# A helical minibinder against holo-[acyl-carrier-protein] synthase

The target was holo-[acyl-carrier-protein] synthase from Candidatus Firestonebacteria, a member of the enzyme family that attaches phosphopantetheine to acyl carrier protein.

Target sequence: MTMNLGIDIVDINRIKAIISKRKNFVSKIFTESEKIYCAGKKNPYPHYASRFAAKEAFLKAVPGWQGKLKWLELEVKNDTFGKPVITLAKESKFKLKKKKIELTISHDRNYAIALVAVEGR

Starting binder, 65 residues: MSEEEKELEEFLKELEEFVKKSKPINPYAAKIAKVLLLAYKKAKDPEEKRAIGKFFREVAKRLFQ

Folding the sequences together gives this model.
């Protein structure tokens, strides 16, 4: 079994700066559910950064879709156990079919990191 | 060399050894570790390296249970 990997590392302070200067950045990248989740945090910027990193890591794991898949077609949710998962919108023209996706995210001080593994076969 | 810098250099060696030792046992874990190793070497500052190190330890726990 082959897993396609994508990793992304995001400077949280750079995300904070972009959000402050580009009002449309948040609405173009994050779904309403993601915005509600992040805005509910005492410090939302690590959570915005980790979701941005997760979407970037996903796109790197599916390079044929990079540049074609819209940011809002991806959503990071928490499952029933509180574990973050990344999902693709039902309306998307891209289909995962039965492929397994693994997402790991974390942040430490000024950096957020995401690793996505997508089943290749 | 500060204690922090020594710890970062020691971790680099640990990660290199992990990649080497894991490759014949669990190629998937080795692939993940290699990606993290490259990111660690390219990291711009000690905080980024520390974040990658912490992330690797979390991932490693899941891979080897």
């Amino acid at each position: 079994m082959t897993m396609n990997l994508g990793i992304d590392i995001v400077d949280i302070n750079r995300i904070k700066a972009i959000i402050s200067k580009r009002k449309n950045f948040v609405s173009k990248i994050f779904t309403e559910s993601e915005k509600i989740y992040c805005a509910g945090k005492k410090n939302p910027y690590p959570h915005y950064a980790s979701r941005f990193a997760a979407k970037e890591a996903f796109l790197k794991a599916v390079p044929g879709w990079q540049g074609k898949l819209k940011w809002l077609e991806l959503e990071v949710k928490n499952d029933t156990f509180g574990k973050p998962v990344i999902t693709l919108a039902k309306e998307s023209k891209f289909k995962l079919k039965k492929k397994k996706i693994e997402l790991t995210i974390s942040h430490d001080r000024n950096y957020a990191i995401a690793l996505v593994a997508v089943e290749g076969r | 060399m500060s204690e922090e810098e020594k710890e970062l250099e020691e971790f680099l060696k640990e990660l290199e050894e992990f990649v080497k030792k894991s490759k014949p046992i669990n190629p998937y874990a080795a692939k993940i570790a290699k990606v993290l190793l490259l990111a660690y070497k390219k990291a711009k500052d000690p905080e980024e390296k520390r974040a990658i190190g912490k992330f690797f330890r979390e991932v490693a726990k899941r891979l080897f249970q």

The site was a largely hydrophobic face formed by target strands spanning Met3 to Ile9, Thr104 to His107 and Tyr111 to Ala117, with Asp108, Arg109 and Asn110 in a turn at its edge. The binder's second helix lay along the N-terminal strand, and its third crossed the other two.

No binder was made or tested; all structures and binding effects are predictions. Each design was built on, and compared with, the best so far, called the reference.

## The third helix on the sheet

The first design combined Ala51→Gly and Phe55→Gln, and predicted affinity decreased sharply. Binder Phe55 had rested on target Thr104, Ile105, Ile113, Ala114 and Leu115, while Ala51 only grazed the surface. No reliable pose emerged, and either the polar glutamine or the helix-weakening glycine could have been responsible.

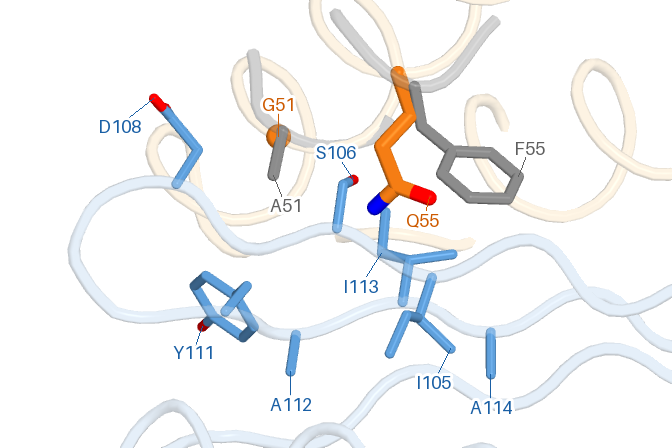
Phe55→Gln and Ala51→Gly laid onto the earlier pose (old side chains gray, new orange, target residues blue), near target Ile105, Tyr111 and Ile113. Here and below, any dashes link polar atoms that lie close in one sampled model; the text goes by what most predictions agree on, which may be fewer bonds.

Phe55→Ile alone also scored far below the reference. The complex could not be placed with confidence, suggesting that a smaller hydrophobic group could not replace the ring's broad coverage of the sheet.

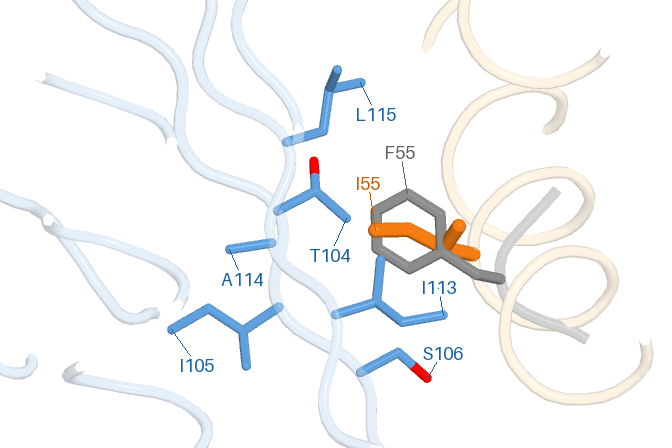
Phe55→Ile with target Thr104, Ile105, Ile113 and Leu115.

With Glu48→Asp and Lys54→Met, the binder was predicted to bind much worse. Its Glu48 had lain against target Ile9 and Tyr111, and its Lys54 had formed a salt bridge with target Asp108. Methionine cannot make that bridge, but the pose was uncertain and the two effects were inseparable.

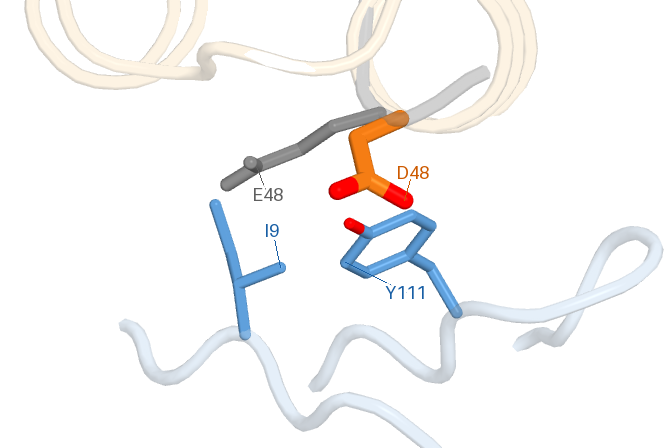
Glu48→Asp laid onto the earlier pose, beside target Ile9 and Tyr111.

Phe55→Val underperformed badly in silico. Smaller still than isoleucine, valine likewise gave no convincing complex, probably because it left much of the hydrophobic patch uncovered.

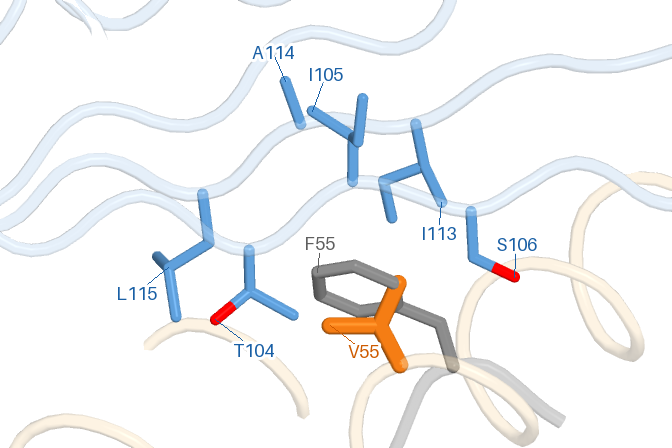
Phe55→Val with target Thr104, Ile105, Ile113 and Leu115.

For Glu48→Val, predicted affinity was far lower. Although a hydrophobic residue might seem suited to target Ile9 and Tyr111, no dependable pose was found. Valine's branching next to the backbone may have fitted poorly in the helix.

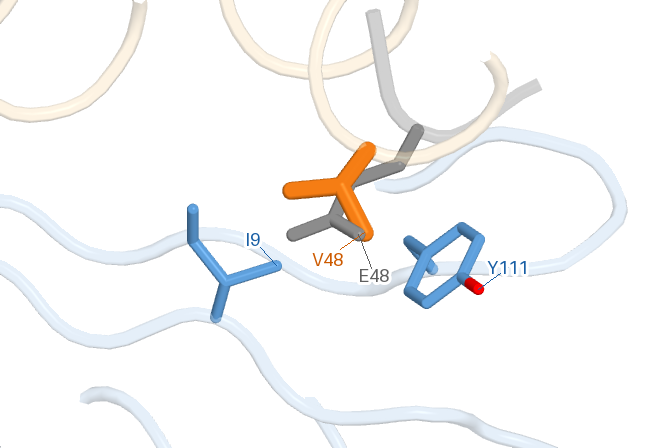
Glu48→Val beside target Ile9 and Tyr111.

Glu48→Asp by itself scored far below the reference, so this edit sufficed to do the damage seen earlier. The pose was again unresolved. Aspartate holds its charge closer to the backbone, perhaps too near target Ile9, and like valine it favors helices less than glutamate does.

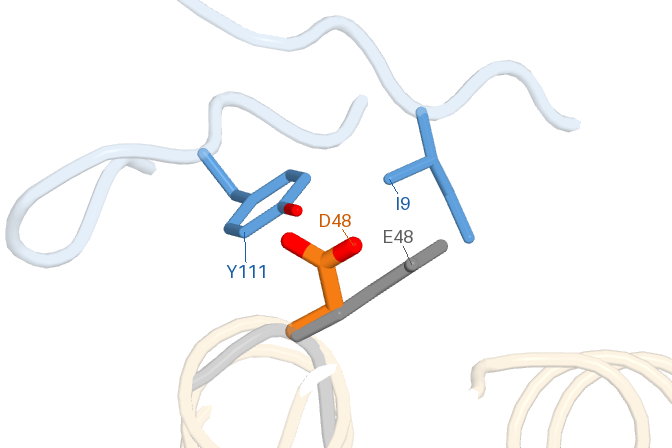
Glu48→Asp on the earlier pose, with target Ile9 and Tyr111.

Ile52→Met decreased predicted affinity. Methionine still touched target Ile9 and Ile113, and binder Val35 even gained target Leu5, so the contacts did not explain the loss. A more flexible side chain may cost more to hold in place.

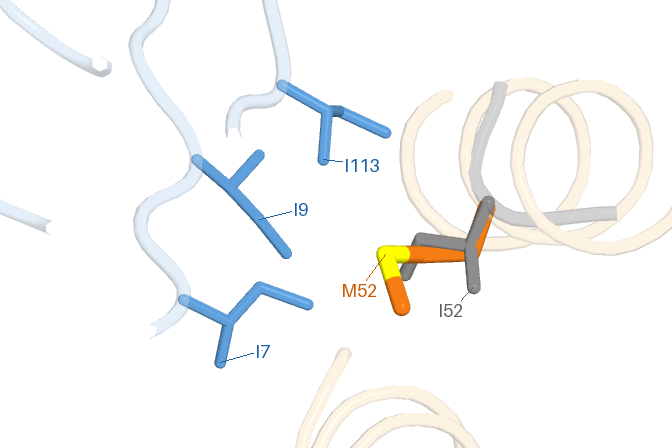
Ile52→Met among target Ile7, Ile9 and Ile113.

Glu47→Asp left predicted affinity essentially unchanged. The shorter acid gave up its packing and hydrogen bond with target Asn110, formed a salt bridge with Arg109 and stayed against Tyr111, apparently an even trade.

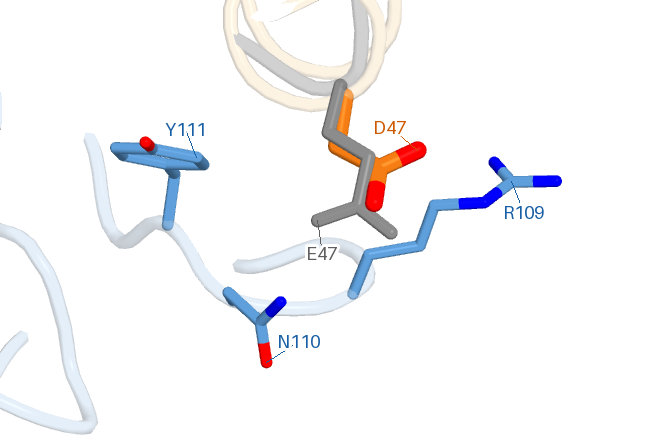
Glu47→Asp beside target Arg109, Asn110 and Tyr111.

The pair Ile52→Val and Phe55→Leu was predicted to bind far worse. Both edits trimmed side chains that met target Ile113, and no trustworthy pose remained. Lost hydrophobic bulk was the likely cause, though neither edit was tried alone.

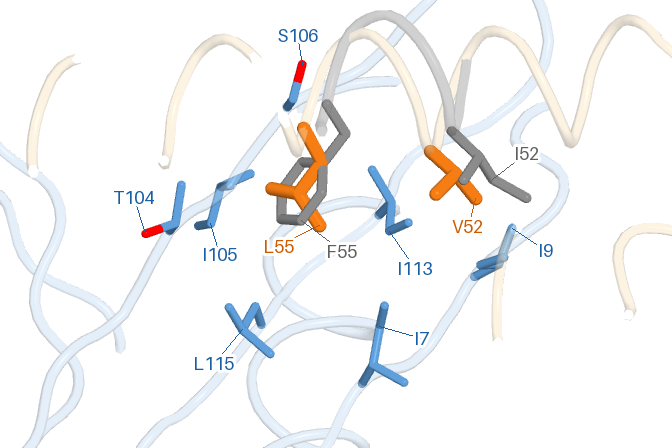
Phe55→Leu and Ile52→Val near target Ile9, Ile113 and Leu115.

Ile52→Lys brought a large decrease in predicted affinity. The binder could not be positioned reliably, presumably because the edit put a charge against target Ile9 and Ile113, which offered it no partner. The starting design remained the reference.

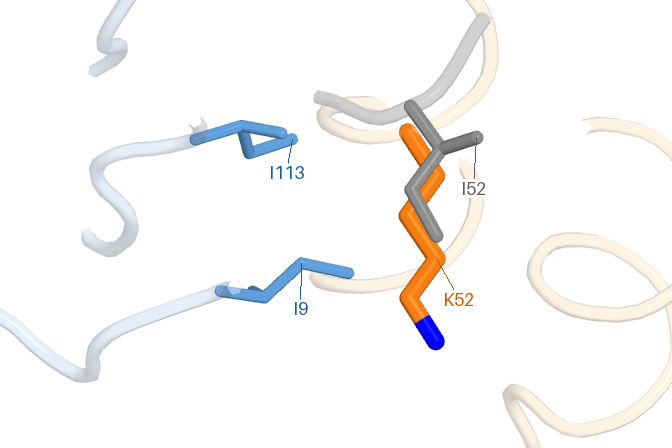
Ile52→Lys facing target Ile9 and Ile113.

## The second helix and the N-terminal strand

Lys31→Arg increased predicted affinity and became the reference. Like lysine, arginine hydrogen-bonded to the backbone of target Met3 and lay against Leu5. Elsewhere, binder Lys54 stopped packing against target Asp108. The contacts showed no clear reason for the gain, though the guanidinium group may reach the backbone with better geometry.

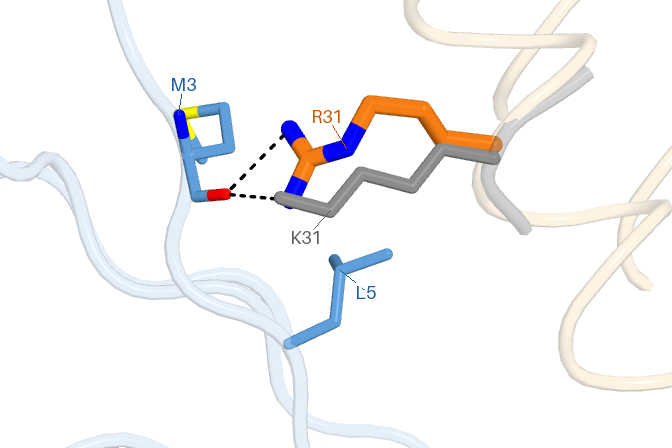
Lys31→Arg with target Met3 and Leu5.

On this background, Tyr28→Phe scored below the reference. The tyrosine had lain on target Met1 and hydrogen-bonded to its backbone, whereas phenylalanine settled on Met3 and Leu5. Losing the hydroxyl may have mattered, although distant contacts also shifted, including loss of a salt bridge between binder Arg50 and target Asp108.

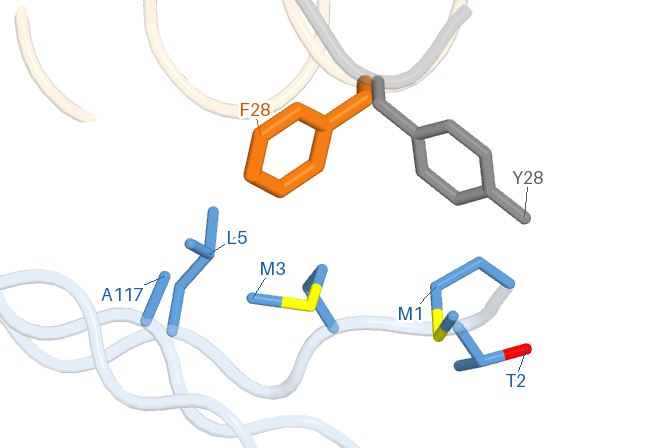
Tyr28→Phe near target Met1, Met3 and Leu5.

Predicted affinity was much lower with Leu36→Ser. Leucine had covered target Ile7, while the small, polar serine made no lasting contact, probably leaving a gap in the hydrophobic interface. The bridge from binder Arg50 to target Asp108 also disappeared, as did the packing of binder Asp45 on target Tyr111.

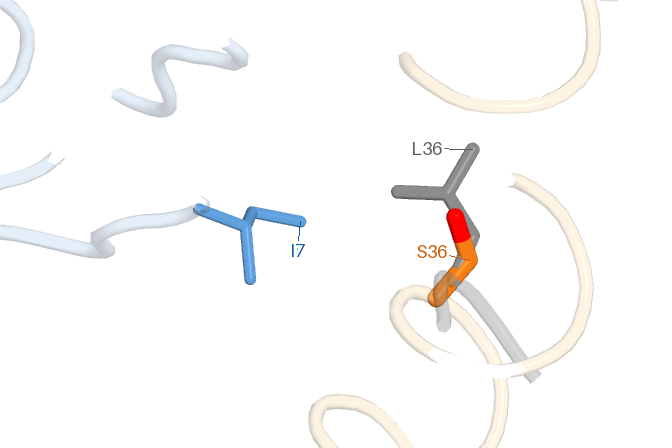
Leu36→Ser beside target Ile7.

## Around the target's turn

Glu58→Lys underperformed the reference in silico. The glutamate had made no persistent contact, whereas lysine reached target Thr104 and hydrogen-bonded to the backbone of Ile105. Binder Lys54 also gained contacts with target His107 and Asp108, while binder Asp45 lost its packing on Tyr111. The added contacts evidently did not ensure a better design.

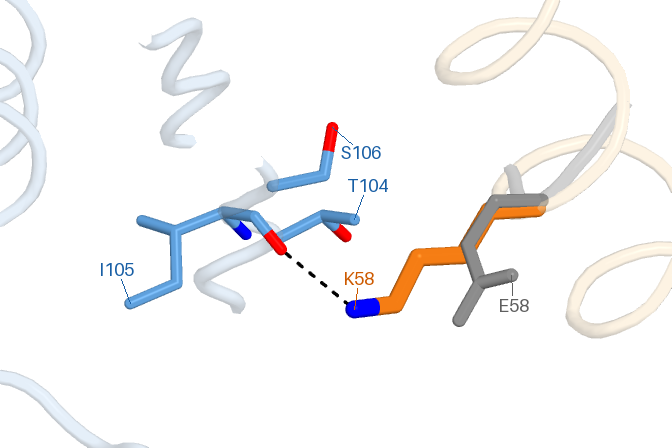
Glu58→Lys with target Thr104, Ile105 and Ser106.

Ala51→Leu was predicted to bind worse. Where alanine had only brushed the target, leucine pressed against His107, Asp108, Tyr111, Ala112 and Ile113. However, binder Arg50 and Lys54 both lost their salt bridges to target Asp108, and binder Ile52 left target Ile113. The extra bulk may have displaced its neighbors.

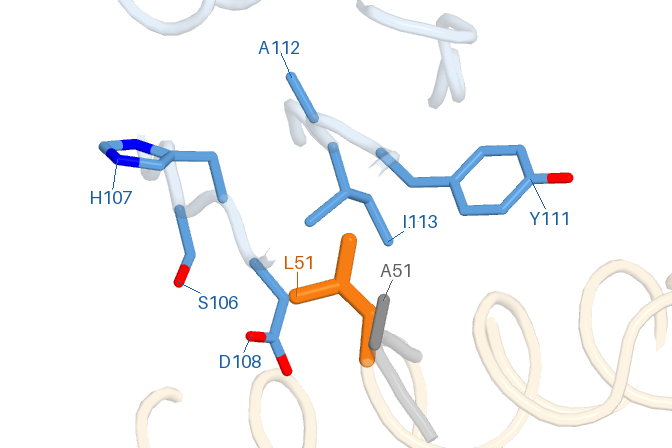
Ala51→Leu among target His107, Asp108, Tyr111 and Ile113.

Glu48→Ala together with Ala51→Leu outperformed the reference in silico, and both edits were carried forward. Binder Ala48 kept target Tyr111 but no longer reached Ile9. Binder Leu51 lay against target His107, Tyr111, Ala112 and Ile113, and this time the bridges to Asp108 survived.

Since leucine alone had scored lower, the alanine made the difference on that background. Small, uncharged and helix-favoring, unlike the aspartate and valine tried there, it may have let the helix settle around the leucine. It was never tried without Leu51.

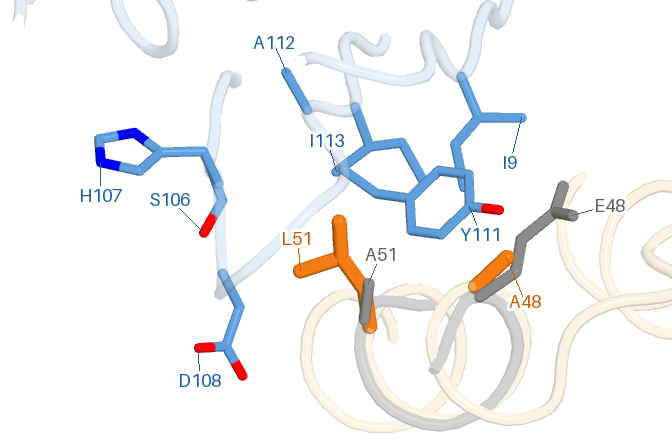
Ala51→Leu and Glu48→Ala near target Ile9, His107, Tyr111 and Ile113.

Ala39→Leu with Glu47→Asp scored below the new reference. Binder Leu39 sat against target Ile7, which alanine had hardly reached, and binder Asp47 again exchanged Asn110 for a salt bridge with Arg109. Binder Lys54 lost its bridge to target Asp108. The aspartate's earlier neutrality cast suspicion on the leucine, but the background had changed since then.

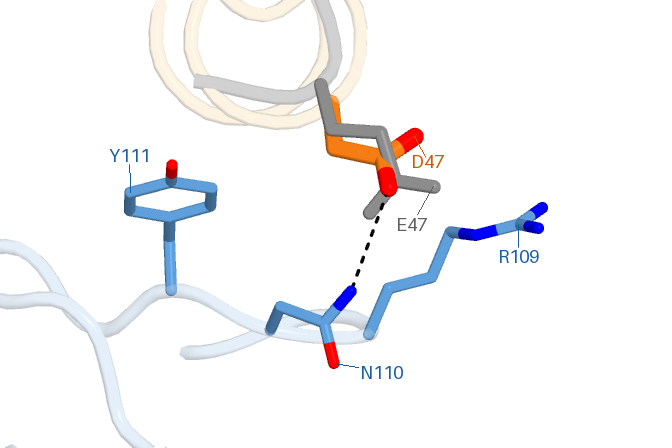
Glu47→Asp with target Arg109, Asn110 and Tyr111.

With Glu47→Lys, predicted affinity was higher, and this design became the reference. Lysine kept target Tyr111 but gave up Arg109 and Asn110. Binder Leu51 gained target Asp108, binder Lys54 lost its bridge to that residue, and binder Arg50 no longer sat close to the like-charged target Arg109. Relief of that repulsion may have helped, while acidic pairing with the turn appeared dispensable.

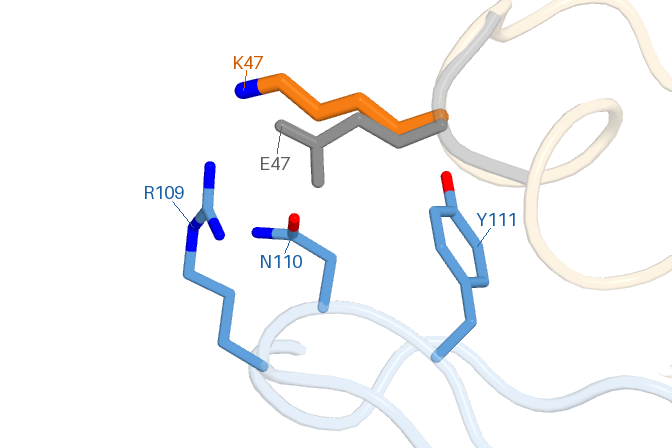
Glu47→Lys beside target Arg109, Asn110 and Tyr111.

## The outer edges of the site

Tyr28→Phe combined with Arg62→Gln decreased predicted affinity. Binder residue 28 stayed on target Met3, but glutamine scarcely reached target Thr104, where arginine had packed and hydrogen-bonded. That loss was a plausible contributor, although Tyr28→Phe had already scored lower on its own.

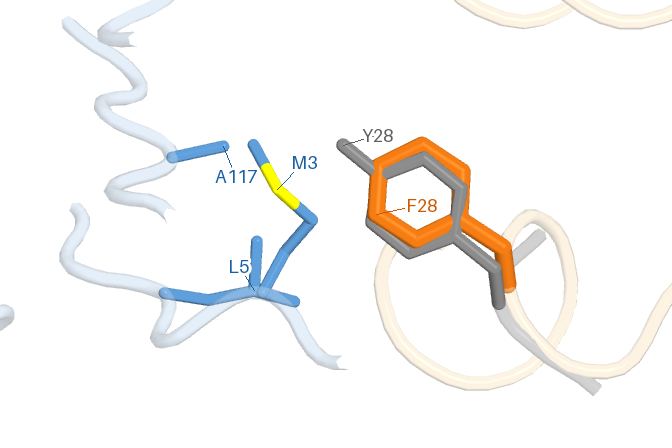
Tyr28→Phe near target Met3, Leu5 and Ala117.

## What the target wants from a binder

The best design carried Lys31→Arg, Glu47→Lys, Glu48→Ala and Ala51→Leu. It was predicted to bind far better than the start, with a confidently modelled interface.

Final sequence: MSEEEKELEEFLKELEEFVKKSKPINPYAARIAKVLLLAYKKAKDPKAKRLIGKFFREVAKRLFQ

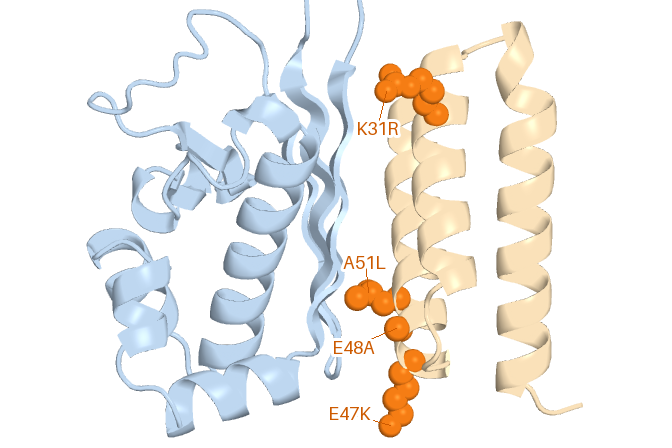
The final complex, with the target pale blue, the binder pale orange and the side chains that differ from the start as orange spheres.

The predictions favored a well-filled hydrophobic center: binder Phe55 across target Thr104, Ile105, Ile113 and Leu115, binder Ile52 on target Ile9, and binder Leu36 on target Ile7. Smaller or polar replacements at these positions fared badly, and even methionine at 52 scored lower. Near target Tyr111, they favored leucine at binder position 51 when paired with alanine at 48.

At the rim, the predictions preferred binder Arg31 against the backbone of target Met3 and Lys47 beside target Tyr111. They supported keeping binder Tyr28 and, less certainly, Arg62 on target Thr104. They argued against aspartate or valine at 48, lysine at 58, and assuming that an extra contact or salt bridge must improve a design.